The target is a bacterial integron gene cassette protein.

Target sequence: MLHNNKSKTRKHMDPIQEYVSSVMKHAKLADLPDDLRSGIQDQLTVLAYRRIGVLVVTELGEKNSGEFMQLIERNPAEMDHVAINEFLTKHIDRFDVKLQEALGSLAADFIQKLHGAVR

Starting nanobody, numbered sequentially along the chain: EVQLVESGGGLVQPGGSLRLSCAASGRSISTYSVGWFRQAPGQEREFVALIEGSDGSTDYSDSAKGRFTISRDNAKNTVYLQMNSLKPEDTGVYFCAAKYIFFNSFAYWGQGTQVTVSS

Modelled complex:
């Protein structure tokens, strides 16, 4: 039995960082200089959270929005992505589909604009 | 968002062939990765084949390799599953499913088409 000095747990990448990493790879932007690459990643991250925020505000009613804000504020320093995902999935009809549409269309638009820019 | 409609199912003898079609509307099929899944009565839905939206590469389950071919016709906005050398264990409802290329889960599903392989 071979024992290597490896971490006992895999690092968790939050779902938005996984999305951003995937978009960067598909757009062939992973090899850019570090400052340009991280600037693009930051912009895409901001746009992704904005799209999710609009989705959540649009789909939750006033009561559910209040409960959601209490969930977020309970541990602001250690965001519980599992609890947040469970809450949104429970209270937003077809949340997985709506989330994929919001972020999928964002990625498609982002890549189109990037390829349309002259470099 | 994309809507998917399957067709081409039917009754066929063992060793026979069928071609399933997945017609897309609402958005170009080229925006998505598209897969075929099947479900026999009392069984969980299982993966059959995938065609990636990014580069058109394909993937197959072990049971489909060598017998089934997935393909895409962008002009007709349609994905096909050619099924050859059919066996009774291929019997089930076949579903077409789509996802944006940046996601792992399929969000868009058709209603399914019945395939029955029986002598």
């Amino acid at each position: 039995m071979l024992h290597n000095n490896k971490s006992k747990t895999r690092k968790h990448m939050d779902p938005i960082q996984e999305y951003v990493s995937s978009v960067m790879k598909h757009a062939k932007l992973a090899d850019l200089p570090d400052d340009l690459r991280s600037g693009i990643q930051d912009q895409l991250t901001v746009l992704a959270y904005r799209r999710i925020g609009v989705l959540v505000v649009t789909e939750l009613g006033e009561k559910n929005s209040g409960e959601f804000m209490q969930l977020i504020e309970r541990n602001p320093a250690e965001m519980d992505h599992v609890a947040i995902n469970e809450f949104l999935t429970k209270h937003i009809d077809r949340f997985d589909v709506k989330l994929q549409e919001a972020l999928g269309s964002l990625a498609a638009d982002f890549i189109q604009k990037l390829h349309g820019a002259v470099r | 968002e994309v809507q998917l409609v399957e067709s081409g199912g039917g009754l066929v003898q063992p060793g026979g062939s069928l071609r399933l079609s997945c017609a897309a509307s609402g958005r170009s099929i080229s925006t998505y990765s598209v897969g075929w899944f099947r479900q026999a009565p009392g069984q969980e839905r299982e993966f059959v084949a995938l065609i990636e939206g990014s580069d058109g590469s394909t993937d197959y389950s072990d049971s489909a390799k060598g017998r089934f071919t997935i393909s895409r016709d962008n002009a007709k906005n349609t994905v096909y599953l050619q099924m050859n050398s059919l066996k009774p264990e291929d019997t089930g409802v076949y579903f077409c499913a789509a996802k944006y290329i940046f996601f792992n889960s399929f969000a868009y599903w058709g209603q399914g088409t019945q395939v029955t392989v029986s002598s």

All structures and binding changes described here are computed, and none has been checked by measurement.

The first trial makes the replacement Y108H in the binder's CDR3 loop, where the tyrosine forms a hydrogen bond with target E101. Predicted binding is greatly reduced. The variant cannot be placed reliably on the target, so any explanation is tentative, but the shorter histidine may fail to reach the glutamate. The starting design remains the reference, the best design so far.

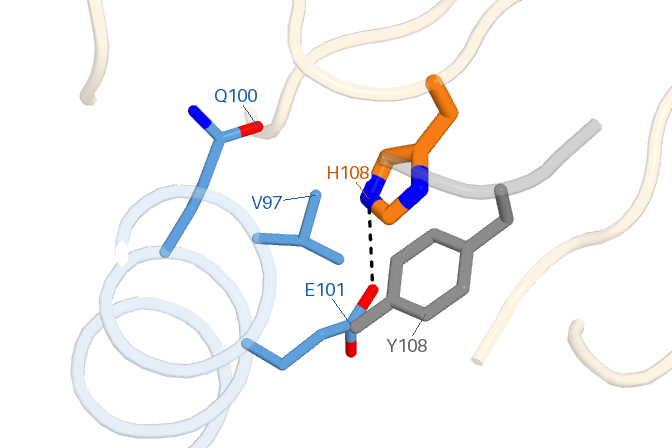
Y108H near target V97, Q100 and E101, with the old side chain in gray, the new one in orange and target residues in blue. Dashes in these pictures mark polar contacts in a single prediction; the description keeps to bonds found in a majority of the models.

Also in CDR3, F103 rests against target Y19, Q100 and L103, and F103Q exchanges its ring for a polar amide. This is expected to be a much weaker binder, with no dependable docked structure. Glutamine is probably a poor substitute for a broad, flat ring beside the target's tyrosine and leucine.

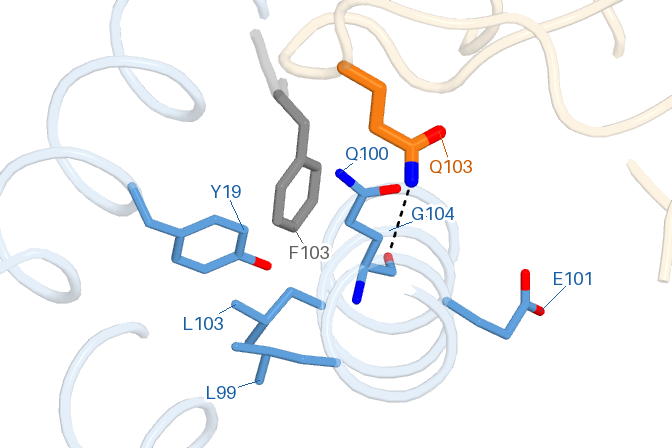
F103Q among target Y19, L99, Q100, E101, L103 and G104.

Over in CDR2, S54D replaces a serine that only grazes target H26. The replacement is expected to enhance affinity. The aspartate lies against H26 and forms a hydrogen bond with it, plausibly because a carboxylate reaches farther than a hydroxyl and is a good acceptor for histidine. The S54D design becomes the reference.

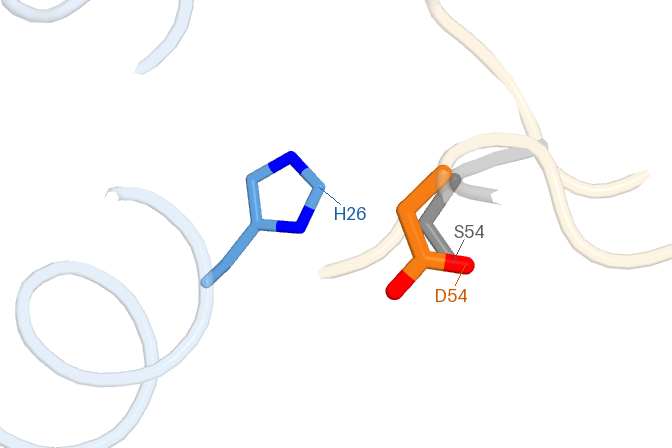
S54D beside target H26.

Y100R alters a well-connected CDR3 residue. Binder Y100 lies along target Q100, E101, G104 and S105, with a backbone hydrogen bond to Q100 and another hydrogen bond to E101. The variant ranks lower. Arginine keeps the backbone bond and forms a salt bridge with E101, while binder Y32, N104 and A107 pick up contacts of their own. However, it no longer packs closely with target E101 and S105, which suggests that the ring's fit is worth more than a complementary charge.

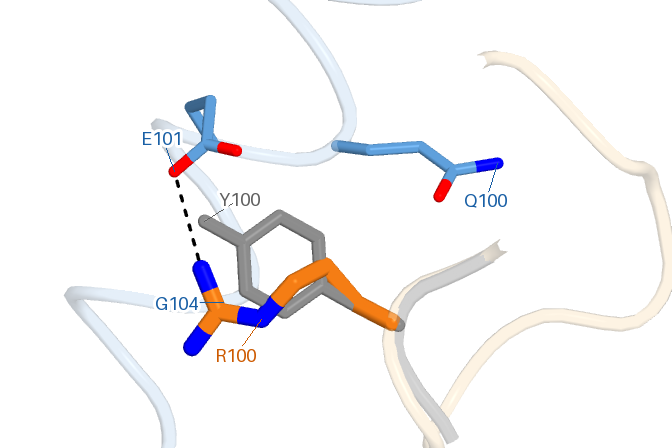
Y100R with target Q100, E101 and G104, the old binder superimposed on the new pose.

F103L puts a branched hydrophobic side chain in place of the ring that meets target Y19, Q100 and L103. The design is predicted to bind far more weakly, and its position on the target is uncertain. Since leucine fails as glutamine does, hydrophobicity alone seems insufficient, and the size or flatness of phenylalanine may be what counts.

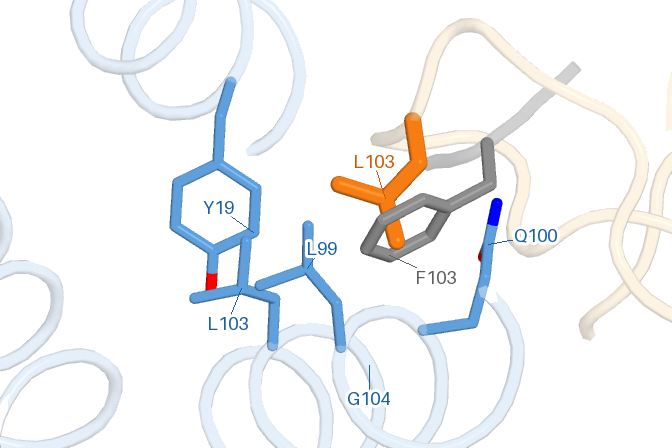
F103L surrounded by target Y19, L99, Q100, L103 and G104.

Binder K99, in CDR3, makes only glancing contact with target Q100, and K99A trims it to a methyl group. This is expected to reduce affinity. Alanine brushes Q100 just as lightly, but the binder shifts, bringing its E1 against target E101 and its Y108 against target Q100. These contacts do not explain the loss.

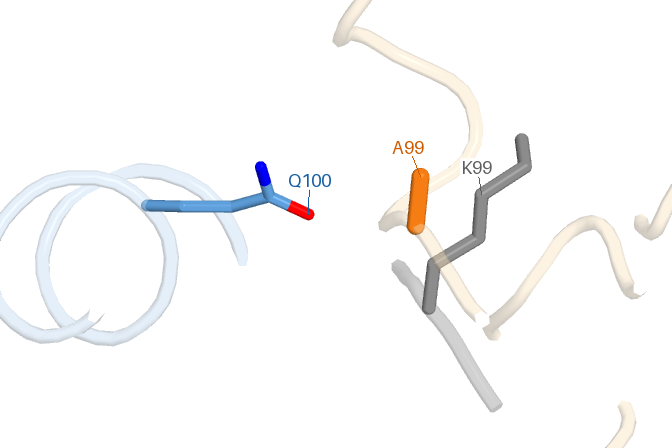
K99A next to target Q100.

With Y108L, the tyrosine that bonds to target E101 gives way to leucine. Predicted binding is reduced. The leucine only skims target V97, and target E101 also loses its salt bridge with binder R27 and its hydrogen bond with binder Y100. New contacts, from the binder's V2 backbone to target E101 and from its A107 to target D96, apparently do not compensate. Neither histidine nor leucine matches tyrosine, perhaps because its long reach and hydroxyl help organize the bonds around E101.

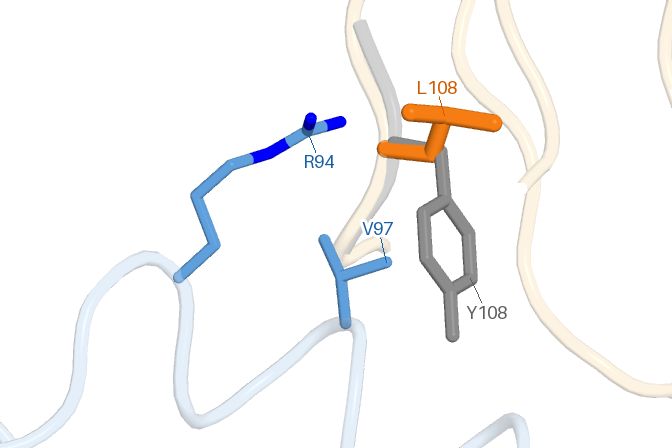
Y108L near target R94 and V97, with the old binder overlaid on the new pose.

K99S swaps the lysine at the fringe of target Q100 for a small polar residue. Predicted binding is essentially unchanged, and the reference keeps its lysine. Serine hardly meets Q100 either. The binder shifts again, gaining contacts with target D96, Q100 and E101 while its Y100 loses the hydrogen bond to E101. A positive charge seems dispensable here, though it is unclear why serine is tolerated better than alanine.

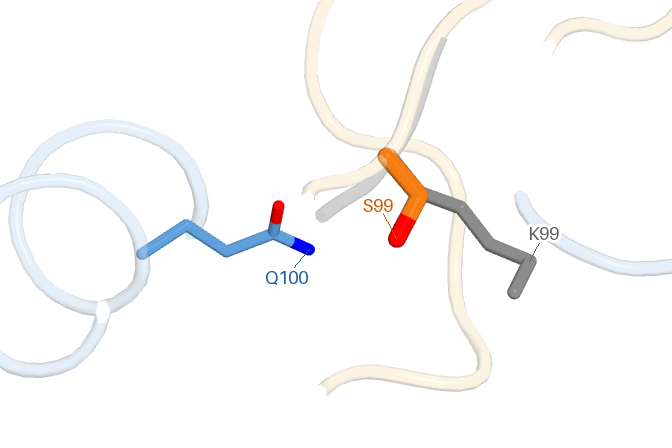
K99S beside target Q100, with the old binder overlaid on the new pose.

In CDR3, I101 leans on target H26, and I101V shortens it by one carbon. The variant is predicted to bind more tightly. Valine keeps the contact and adds a backbone hydrogen bond to H26, possibly because the smaller side chain lets the loop settle closer. I101V joins S54D in the reference.

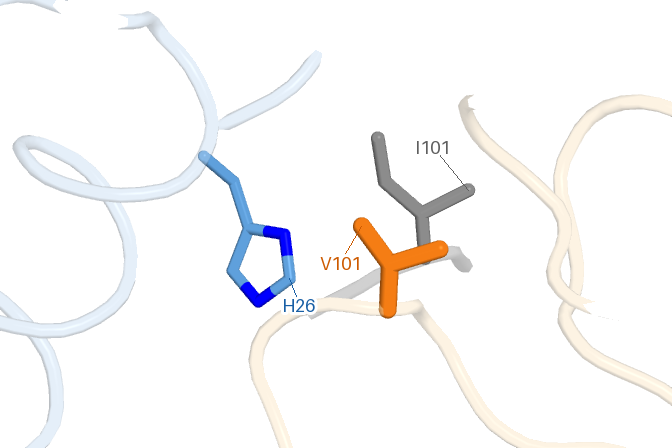
I101V against target H26.

The next trial, N104H, changes a CDR3 asparagine that has no consistent contact with the target. The design ranks about level with the reference, and the replacement is not kept. Histidine finds no lasting partner either, as might be expected at a position that contributes little to the interface.

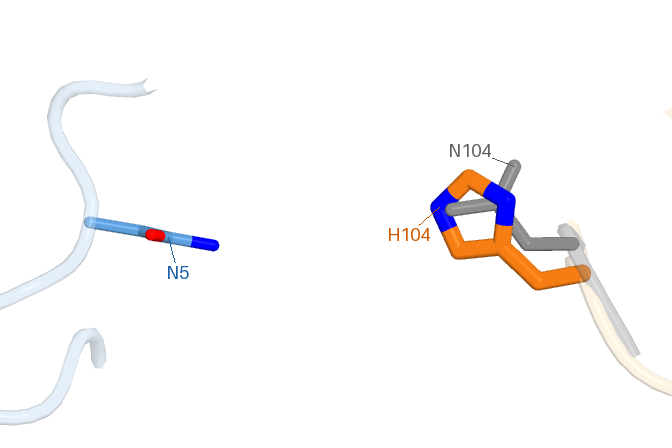
N104H shown with target N5.

Y100D introduces a short, acidic residue where the tyrosine spans target Q100, E101, G104 and S105 and bonds to the first two. A large drop in affinity is expected, and no trustworthy arrangement of the complex emerges. Aspartate removes the ring and would put a negative charge near target E101, which could explain why it fares worse than arginine.

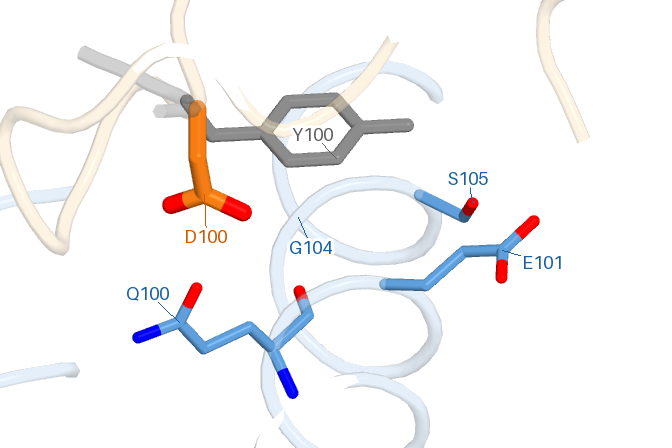
Y100D with target Q100, E101, G104 and S105.

Binder A107, in CDR3, nestles against target V97 and Q100, and A107M gives it a much longer side chain. This design ranks far lower. Without a reliable model of the bound state the cause is uncertain, but there may be too little room for methionine against the target's helix.

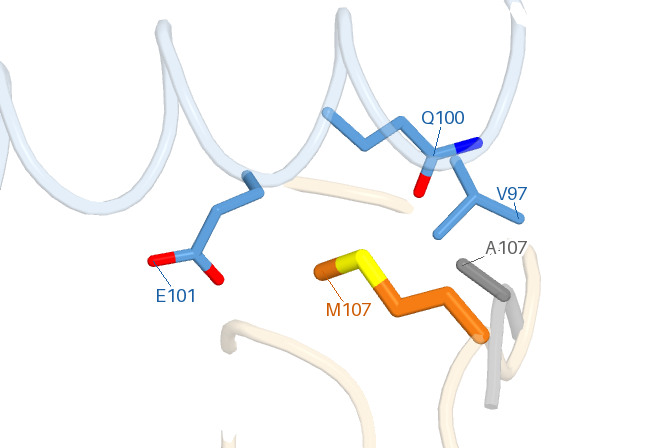
A107M facing target V97, Q100 and E101.

F102E trades a CDR3 ring for a carboxylate. In the reference, F102 contacts target V23, H26, A107 and I111, and its backbone forms a hydrogen bond with target S22. Predicted binding is greatly improved. The glutamate lies against target Y19, S22, V23 and A107 and makes a hydrogen bond with H26. Its carbon chain probably preserves some nonpolar contact while its tip gives the histidine a polar partner.

The change spreads further. Binder R27 gains a salt bridge with target D109, binder D54 and V101 still touch H26 but no longer bond to it, and binder Y108 leaves target V97. Binder E1 also ends up near the like charge of target E101, so the gain may reflect the net effect of many adjustments. F102E is carried into the reference.

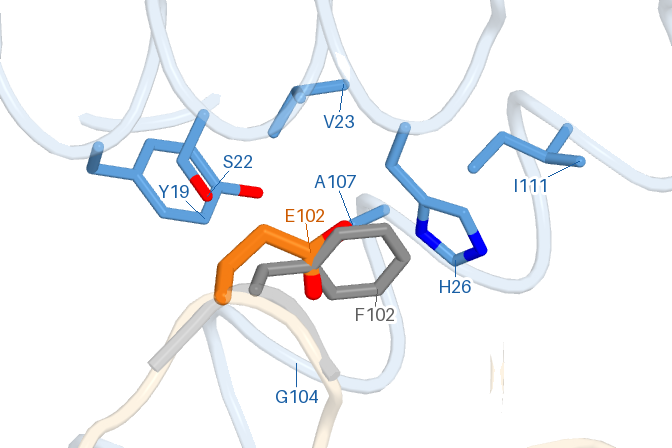
F102E among target Y19, S22, V23, H26, G104, A107 and I111.

E102Y installs a hydroxyl-bearing ring in place of the glutamate that bonds to target H26 and touches Y19, S22, V23 and A107. The result is expected to be a far weaker binder. Tyrosine contacts all five residues but makes no hydrogen bond to H26, which pairs with binder D54 again. The pose shifts, breaking the links from binder R27 to target D109 and from binder Y100 to target E101. As with phenylalanine, a bulky ring appears to suit this site less well than a flexible acid.

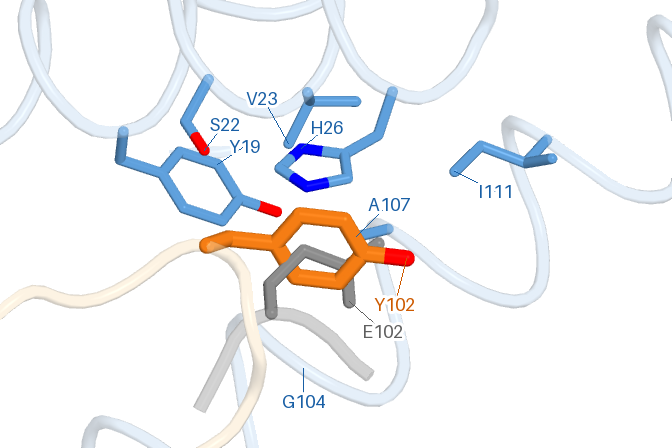
E102Y among target Y19, S22, V23, H26, G104, A107 and I111.

F103M places a flexible, sulfur-containing chain where the ring sits against target Y19, Q100 and L103. It is expected to reduce affinity sharply. Methionine keeps those neighbors and adds target L99, and a few contacts appear elsewhere, yet binder R27 loses target D109 and binder Y100 loses its bond to target E101. With glutamine, leucine and methionine all falling well short, the rigid ring may be needed to seat the loop.

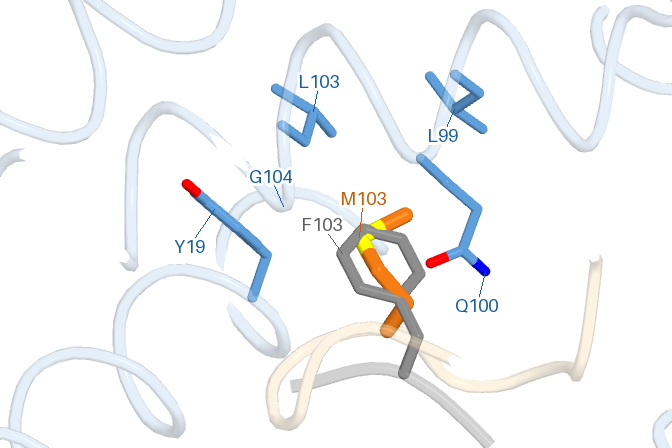
F103M surrounded by target Y19, L99, Q100, L103 and G104.

E102L substitutes a nonpolar residue of similar size for the glutamate bonded to target H26 and lying beside Y19, S22, V23 and A107. The variant is predicted to bind more weakly. Leucine touches only S22, V23 and H26, with no hydrogen bond. Binder V101 also loses H26, and binder F103 gains target G104 but loses Y19. Leucine costs less than tyrosine, suggesting that both modest size and the carboxylate help here.

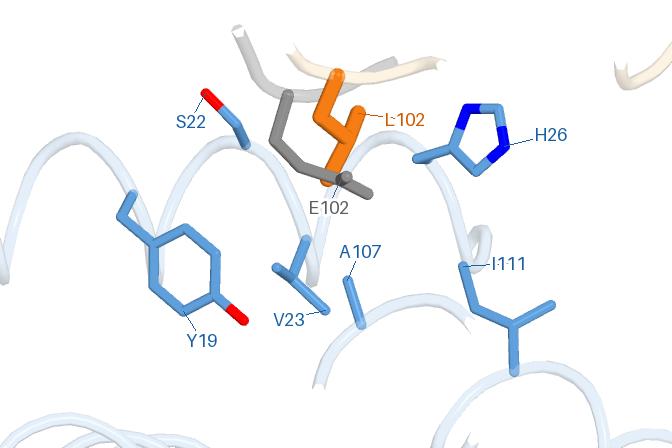
E102L near target Y19, S22, V23, H26, A107 and I111.

Y100E puts a glutamate in place of the tyrosine that covers target Q100, E101, G104 and S105 and bonds to Q100 and E101. Predicted binding is much reduced, and the binder finds no convincing placement. The extra length over aspartate brings no rescue, consistent with both acids giving up the ring's contacts and being repelled by target E101.

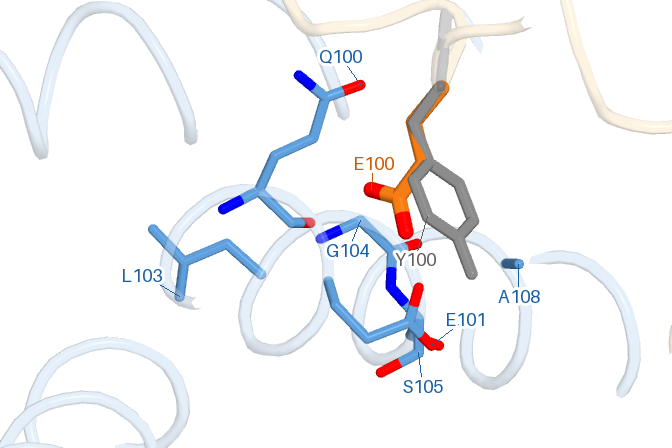
Y100E laid onto the earlier design's pose, with target Q100, E101, L103, G104, S105 and A108.

The best design overall carries S54D, I101V and F102E. It is predicted to bind far more tightly than the starting nanobody, and its interface is modelled with confidence.

Final sequence: EVQLVESGGGLVQPGGSLRLSCAASGRSISTYSVGWFRQAPGQEREFVALIEGDDGSTDYSDSAKGRFTISRDNAKNTVYLQMNSLKPEDTGVYFCAAKYVEFNSFAYWGQGTQVTVSS

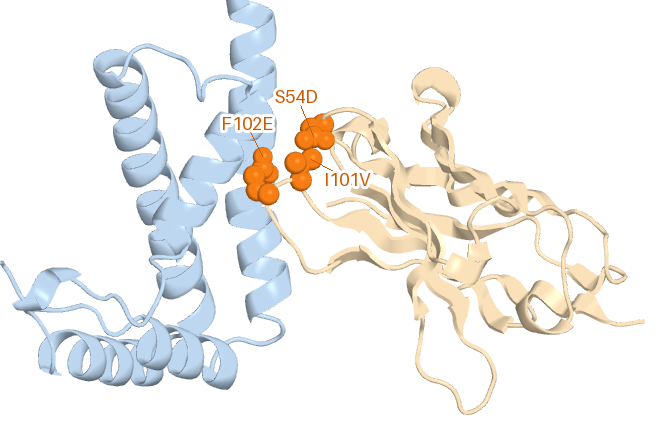
The whole final complex, with the target in pale blue, the binder in pale orange and the side chains that differ from the start as orange spheres.

The predictions favor a binder that meets this helical surface mainly through CDR3, with three aromatic residues left intact. Binder F103 rests against target Y19, Q100 and L103, while binder Y100 and Y108 both form hydrogen bonds with target E101. Every replacement tried at these positions ranks lower. The backbones of binder Y100 and S105 hold target Q100, and binder R27 adds a salt bridge with target D109.

The predicted gains all come around target H26, where the favored binder residues are glutamate at 102, a compact valine at 101 and aspartate at 54. Binder position 104 tolerates histidine and position 99 tolerates serine, though not alanine, with no benefit from either. The predictions argue against an acid at binder position 100, a ring or leucine at 102, a nonaromatic side chain at 103, and a long side chain in place of the binder's small A107.